# Fitting a helical minibinder to ribosome-binding factor A

How can a small protein cover greasy side chains when charged ones crowd around them? This site on ribosome-binding factor A from Acidobacteriota poses that problem: its strands and helices mix nonpolar residues with lysine, arginine and acidic groups.

The target sequence, possibly a single domain: MEQRALKHHRERLGEAIREEIGAILEGELGDPRIGLVTVSEVMIASNGKSAIVLVAVAGEEQEAVDTLEGLAAATGYIRHEVAARLGLRVAPELLFRLDQTERYGGRVEELLKRVNKRKKSSR

The starting 67-residue binder: SPSRITLKELLREYIELAGGELAPFFLAKLDEDEAEPDQPSEEFQRMFRRVFGGDFERVQELYRRLQ

The predicted pose of the binder on its target:
Amino acid sequence: MEQRALKHHRERLGEAIREEIGAILEGELGDPRIGLVTVSEVMIASNGKSAIVLVAVAGEEQEAVDTLEGLAAATGYIRHEVAARLGLRVAPELLFRLDQTERYGGRVEELLKRVNKRKKSSR
Amino acid sequence: SPSRITLKELLREYIELAGGELAPFFLAKLDEDEAEPDQPSEEFQRMFRRVFGGDFERVQELYRRLQ
């Protein structure tokens, strides 16, 4: 199988998983920690064994924290239902994360410190 | 110069620092990215930005300053 065809298959699988998780989140979980959440994207690992599920959560940071805790508690159920609905023998392990852009700014400053140590050591 | 770090090398260091549980995902995607070491593919950049946001541009800026 060509690598390009396999990549398209994973992309289609990711979109199918996104759709099924979306349906589950609309009314099939009773956990009160889970707020108003939308699945933004599902990105399947190259080996197919795990997937990052990006979610957008309405409200403030506490609502996002609570929602991720509830989703983590429901991961086994969601994974099982996704496998059943899509006819998969085993669904990828699901890693729920917020769809966000600005939250990791401080990590670049740590990277700069590492690179500066490298330059000092080579003197 | 013999000590020059590539953008992919800098992104690898970032992923090891910041990626947590997601580091294996992004390290594998970076390793299989066939684009040049100083220009990750558009697909890699998109995935990276969805998870790490504008830090891609900050790492790019750092890369430029280190040349």
């Amino acid at each position: 199988m060509e690598q390009r065809a396999l990549k398209h298959h994973r992309e289609r699988l990711g979109e199918a998983i996104r759709e099924e998780i979306g349906a589950i989140l609309e009314g099939e979980l009773g956990d009160p920690r889970i707020g108003l959440v939308t699945v933004s994207e599902v990105m399947i690992a190259s080996n197919g064994k795990s997937a990052i599920v990006l979610v957008a959560v309405a409200g403030e940071e506490q609502e996002a924290v609570d929602t991720l805790e509830g989703l983590a508690a429901a991961t086994g159920y969601i994974r099982h239902e996704v496998a059943a609905r899509l006819g998969l023998r085993v669904a990828p392990e699901l890693l729920f994360r917020l769809d966000q852009t600005e939250r990791y700014g401080g990590r670049v400053e740590e990277l700069l410190k590492r690179v500066n140590k490298r330059k000092k050591s080579s003197r | 110069s013999p000590s020059r770090i590539t953008l992919k090398e800098l992104l690898r260091e970032y992923i090891e620092l910041a990626g947590g549980e997601l580091a294996p995902f992004f390290l594998a995607k970076l390793d299989e990215d066939e684009a040049e070491p100083d220009q990750p593919s558009e697909e890699f950049q998109r995935m990276f930005r969805r998870v790490f946001g504008g830090d891609f541009e900050r790492v790019q800026e750092l890369y430029r300053r280190l040349q």

Each round makes one swap in the binder, always on the best design so far, and is judged against that design. All structures and binding outcomes are computed, and none has been checked by experiment.

## 1. What does K29Q do in helix 2?

Predicted binding is much stronger. K29 hydrogen-bonds to the target's I44 backbone but sits near its R10, a like charge. Neutral Q29 rests on target A45 and hydrogen-bonds to S46, including its backbone. Meanwhile, the binder's E43 moves its salt bridge from target K7 to R10 and away from acidic E11. Relieved repulsion and better polar pairing probably both contribute. K29Q is carried forward.

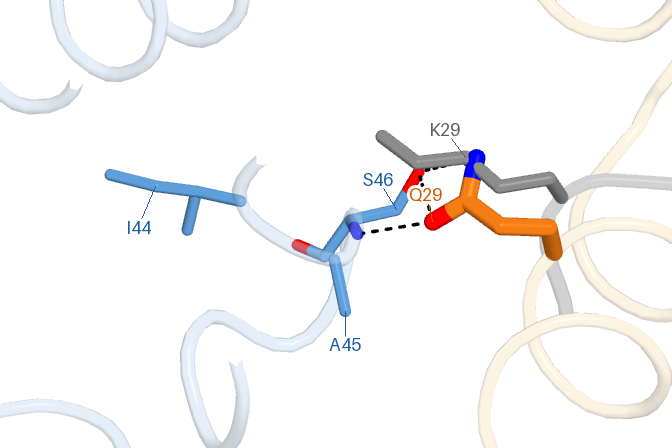
K29Q beside target I44, A45 and S46, with the old side chain gray, the new one orange and target residues blue. These views use one predicted model apiece and draw its polar contacts as dashes; the discussion ignores those that don't recur across predictions.

## 2. How does E13L fare in helix 1?

The calculation strongly disfavors it. E13 forms salt bridges with the target's R114 and R118 and touches L111, whereas L13 finds no lasting partner. The binder shifts, and its L10, Y14 and L17 each lose some packing. The acid seems to hold this helix in position, so E13 stays.

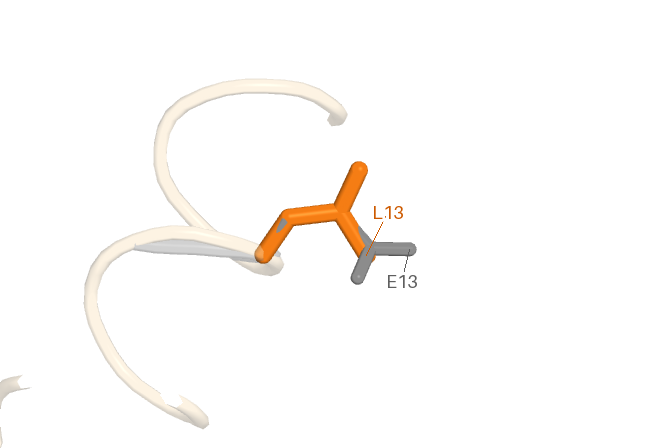
E13L, with the old binder laid onto the new pose and no target residue near enough to draw.

## 3. What follows from L22F in helix 2?

This swap is expected to help. L22 lies against I52, L95 and R97 on the target's strands. F22 keeps those partners and reaches F96, while the binder's V51 gains contact with R97. The broader ring plausibly covers this surface more fully. L22F joins the best design so far.

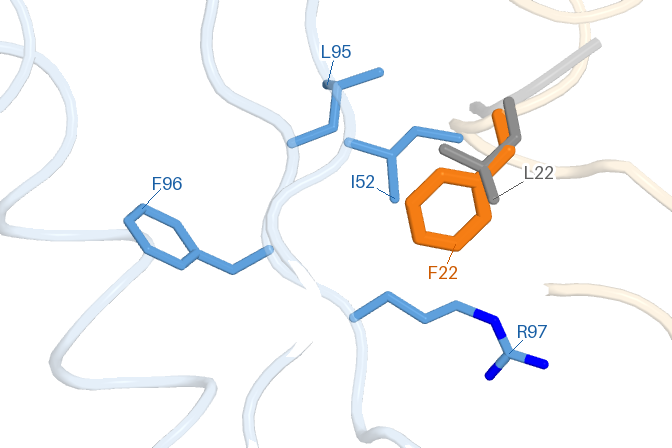
L22F with target I52, L95, F96 and R97.

## 4. What happens with Q29P in helix 2?

Predicted binding is much weaker, and the variant cannot be placed reliably on the target. Proline lacks the amide that glutamine offers to the target's S46, and it tends to disrupt helices. Either could be responsible, and Q29 remains.

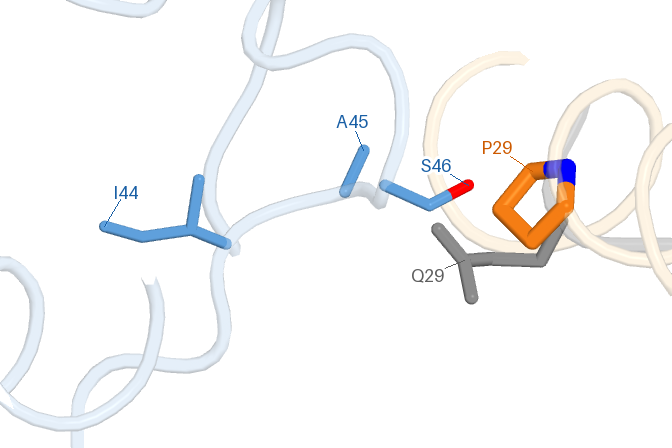
Q29P laid onto the earlier design's pose, near target I44, A45 and S46.

## 5. How does A28R affect the design?

It is expected to hurt badly. Both residues, in helix 2, only graze the target's N47. Elsewhere, the binder's E21 gains a salt bridge to target R97, but its F22 trades L95 for L54 and its F25 loses S50 and A51. Disturbed ring packing may be the cost, though the contacts do not show how arginine causes it. A28 stays.

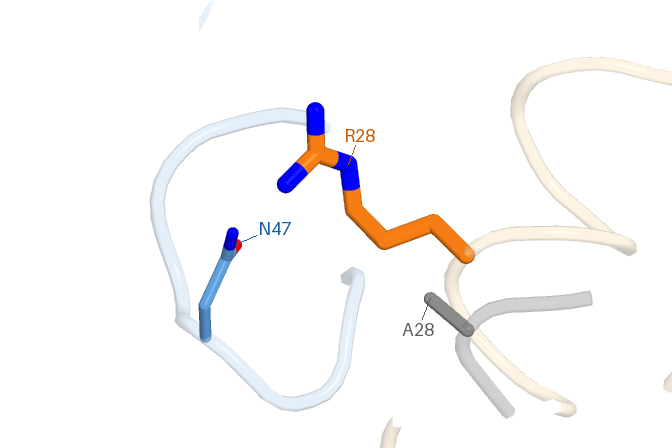
A28R next to target N47.

## 6. What comes of F25Y in helix 2?

The swap is heavily disfavored by the calculation. Y25 keeps the packing of F25 against target M43, I44, A45, S50, A51 and I52, and adds a hydrogen bond to the M43 backbone. These contacts do not explain the loss, though burying a hydroxyl may cost more than its bond repays. F25 is retained.

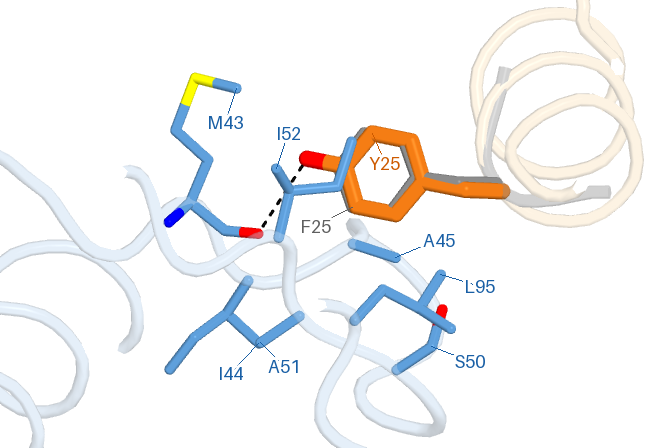
F25Y among target M43, I44, A45, S50, A51, I52 and L95.

## 7. What does R46H do in helix 3?

The calculation favors it. A salt bridge from R46 to the target's E41 becomes a hydrogen bond from H46, and the binder's F25 loses touch with target M43. The gain is not obvious from these contacts. Perhaps a compact polar ring suffices because the binder's R50 already pairs with E41. R46H is carried forward.

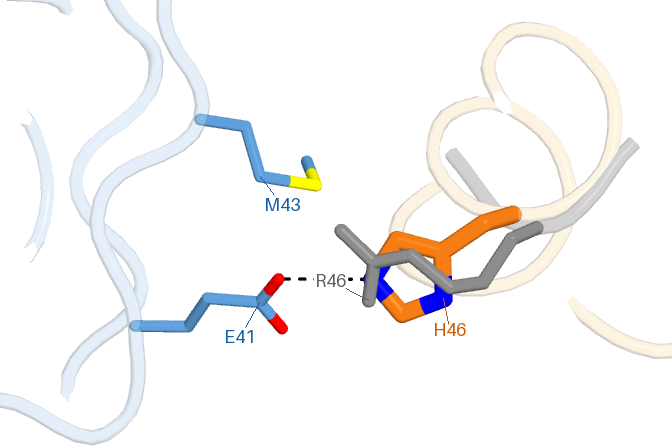
R46H with target E41 and M43.

## 8. How does F25Y fare with H46 in place?

Predicted binding is again far weaker. Y25 hydrogen-bonds to the target's M43 backbone and this time loses packing on I44, while the binder's Q29 gains packing on A45 and S46. The same result in both backgrounds suggests that this spot suits a ring without a hydroxyl. F25 stays.

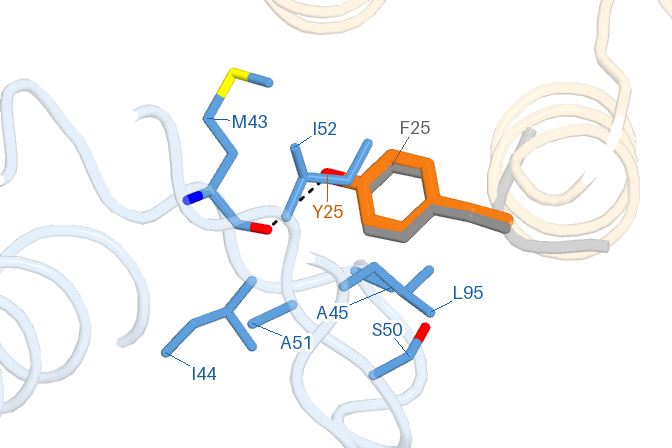
F25Y in the H46 design, amid target M43, I44, A45, S50, A51, I52 and L95.

## 9. What is the effect of L66H in helix 4?

Predicted binding hardly changes. L66 rests on the target's V115, whereas H66 merely brushes L112, N116 and K119. Near the binder's end, this nonpolar contact appears to contribute little. The best design so far keeps L66.

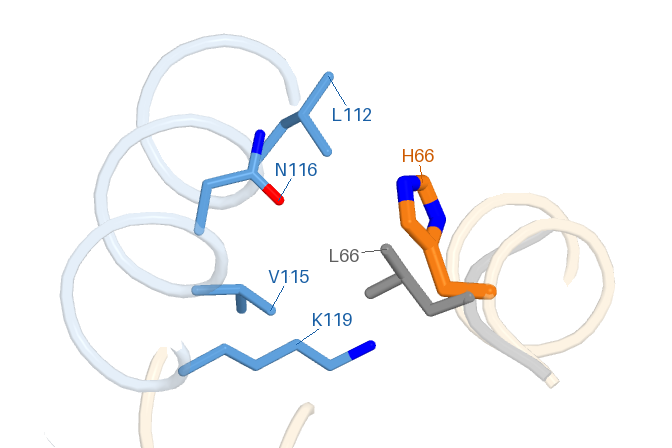
L66H near target L112, V115, N116 and K119.

## 10. What follows from V51R in helix 3?

It is expected to hurt severely, and no dependable bound arrangement emerges. V51 nestles against the target's I52 and R97, and its backbone hydrogen-bonds to R97. Arginine would bring bulk and a like charge into that space, a likely but unconfirmed cause. V51 remains.

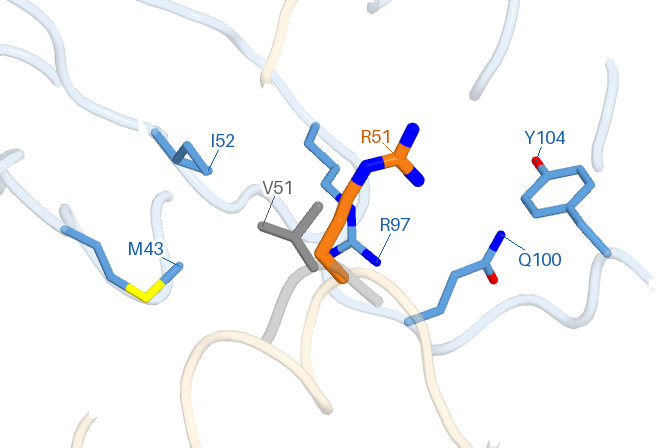
V51R with target M43, I52, R97, Q100 and Y104.

## 11. What does E34N do in the loop after helix 2?

The calculation is essentially indifferent. E34 hydrogen-bonds to the target's Q3, which the shorter N34 scarcely reaches. An exposed bond like this competes with water and may be worth little. The swap is not kept.

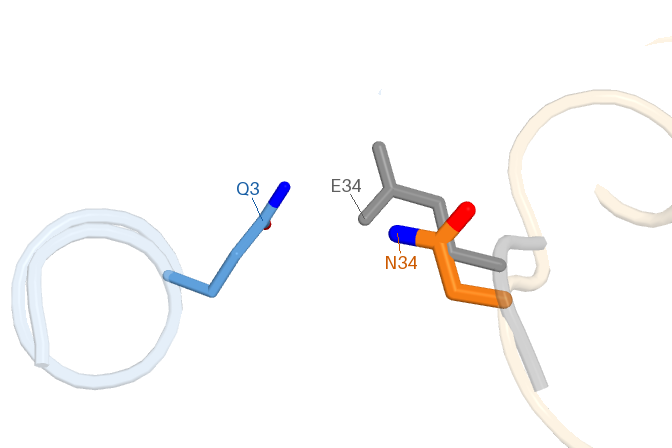
E34N beside target Q3.

## 12. How does F22I fare in helix 2?

Predicted binding falls sharply. I22 still touches the target's L95 and R97 but misses I52. The binder's V51 also loses its packing on I52 and its backbone hydrogen bond to R97. Since leucine does reach I52, the trouble is probably shape: isoleucine branches nearer the backbone. F22 stays.

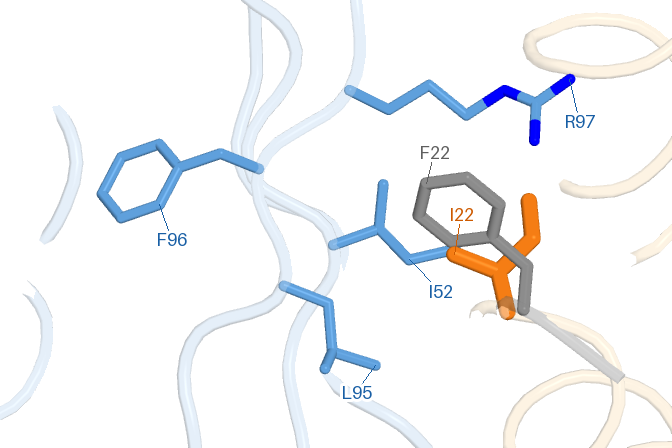
F22I against target I52, L95, F96 and R97.

## 13. What comes of E43K in helix 3?

The calculation disfavors it by a wide margin. The binder's E43 lies along the target's K7 and forms a salt bridge with R10, while K43 holds no consistent contact. Reversing the charge presumably turns attraction into repulsion, which extra packing by the binder's F25 and Q29 does not offset. E43 is retained.

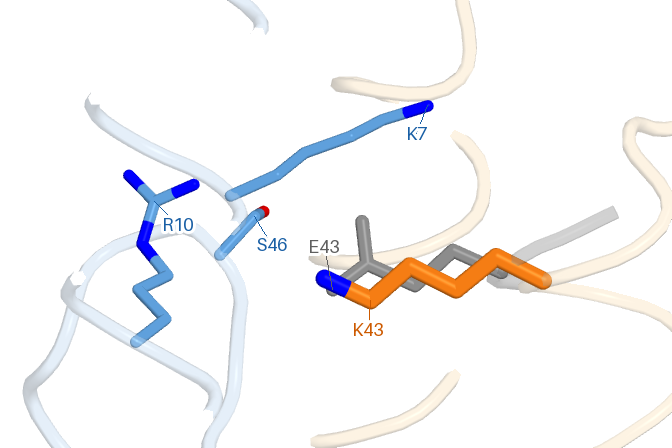
E43K with target K7, R10 and S46.

## 14. What happens with M47Y in helix 3?

Predicted binding stays about level. M47 leans on the target's M43. Y47 does too, adding packing on I44 and a hydrogen bond to its backbone. The position apparently has room for a ring, but the added contacts bring no clear benefit, so M47 remains.

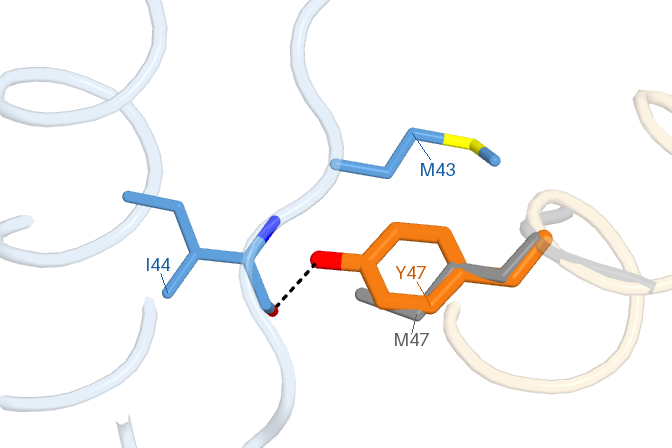
M47Y alongside target M43 and I44.

## 15. How does A28N affect the design?

It is expected neither to help nor to hurt. Where A28 only skims the target's N47, N28 rests against it and hydrogen-bonds to S46 and N47. These bonds may simply replace bonds to water. Position 28 evidently tolerates some growth, so arginine's penalty may reflect its length or charge. A28 stays.

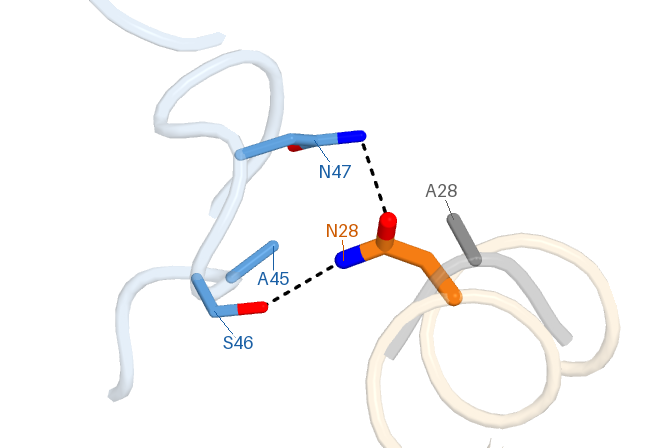
A28N near target A45, S46 and N47.

## 16. What is the effect of R58K in helix 4?

The calculation has no real preference. Both side chains lie against the target's V108, and both are positive with a nonpolar stem. That shared stem probably supplies the contact. R58 is left in place.

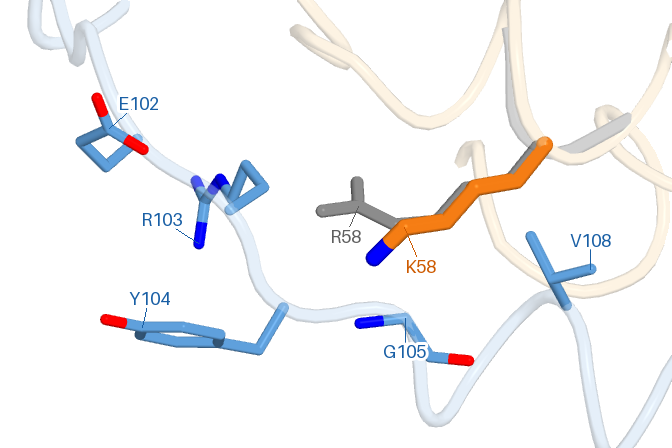
R58K with target E102, R103, Y104, G105 and V108.

## 17. What does E32N do in helix 2?

Predicted binding is much the same. E32 rests against the target's S46, and N32 hydrogen-bonds to it instead. Either polar residue seems adequate beside this loop, so the swap is not adopted.

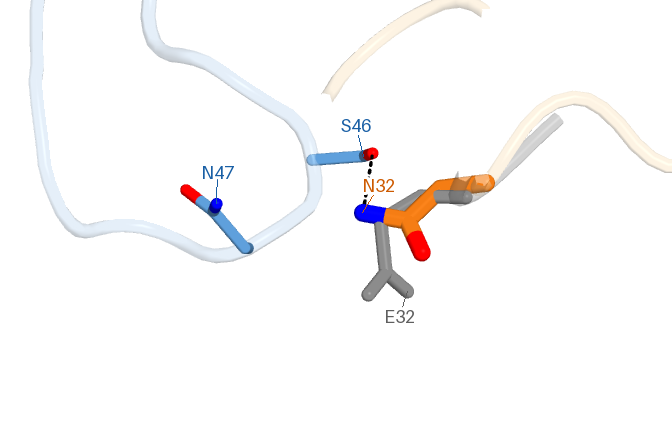
E32N beside target S46 and N47.

## What the target asks of a binder

The best design overall carries K29Q + L22F + R46H. Its predicted binding is far stronger than that of the starting design, and its interface is modelled with confidence.

Its sequence: SPSRITLKELLREYIELAGGEFAPFFLAQLDEDEAEPDQPSEEFQHMFRRVFGGDFERVQELYRRLQ

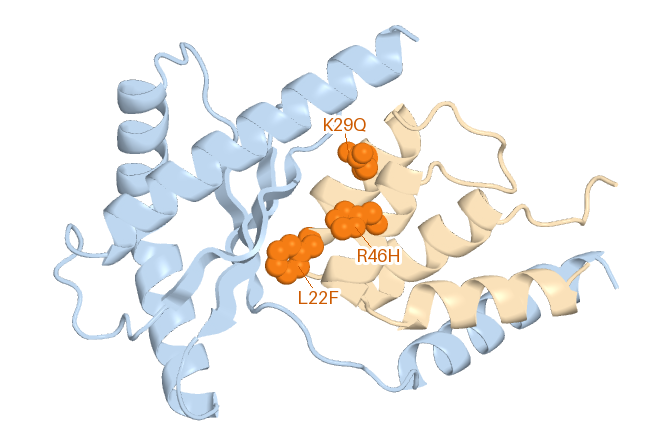
The whole final complex, with the target pale blue, the binder pale orange and side chains that differ from the start as orange spheres.

The predictions favor a nonpolar core around the target's I52, with phenylalanine at binder positions 22 and 25 and compact valine at 51. Binder L10, Y14, L17, V59 and L62 form another nonpolar patch around target L111, though no swap tests them.

Around these patches, the calculation favors acids at binder positions 13 and 43, facing target R114 and R118 in the first case and K7 and R10 in the second. It prefers neutral glutamine at 29, by the target's S46, and histidine over arginine at 46, by its E41. Binder positions 32, 34, 47, 58 and 66 tolerate the swaps tried, and 28 accepts alanine or asparagine.

The predictions argue against removing either key acid, and against isoleucine at 22, tyrosine at 25, lysine or proline at 29, and arginine at 28 or 51. An added hydrogen bond alone is no reason to expect stronger binding here: shape and local charge appear to matter more.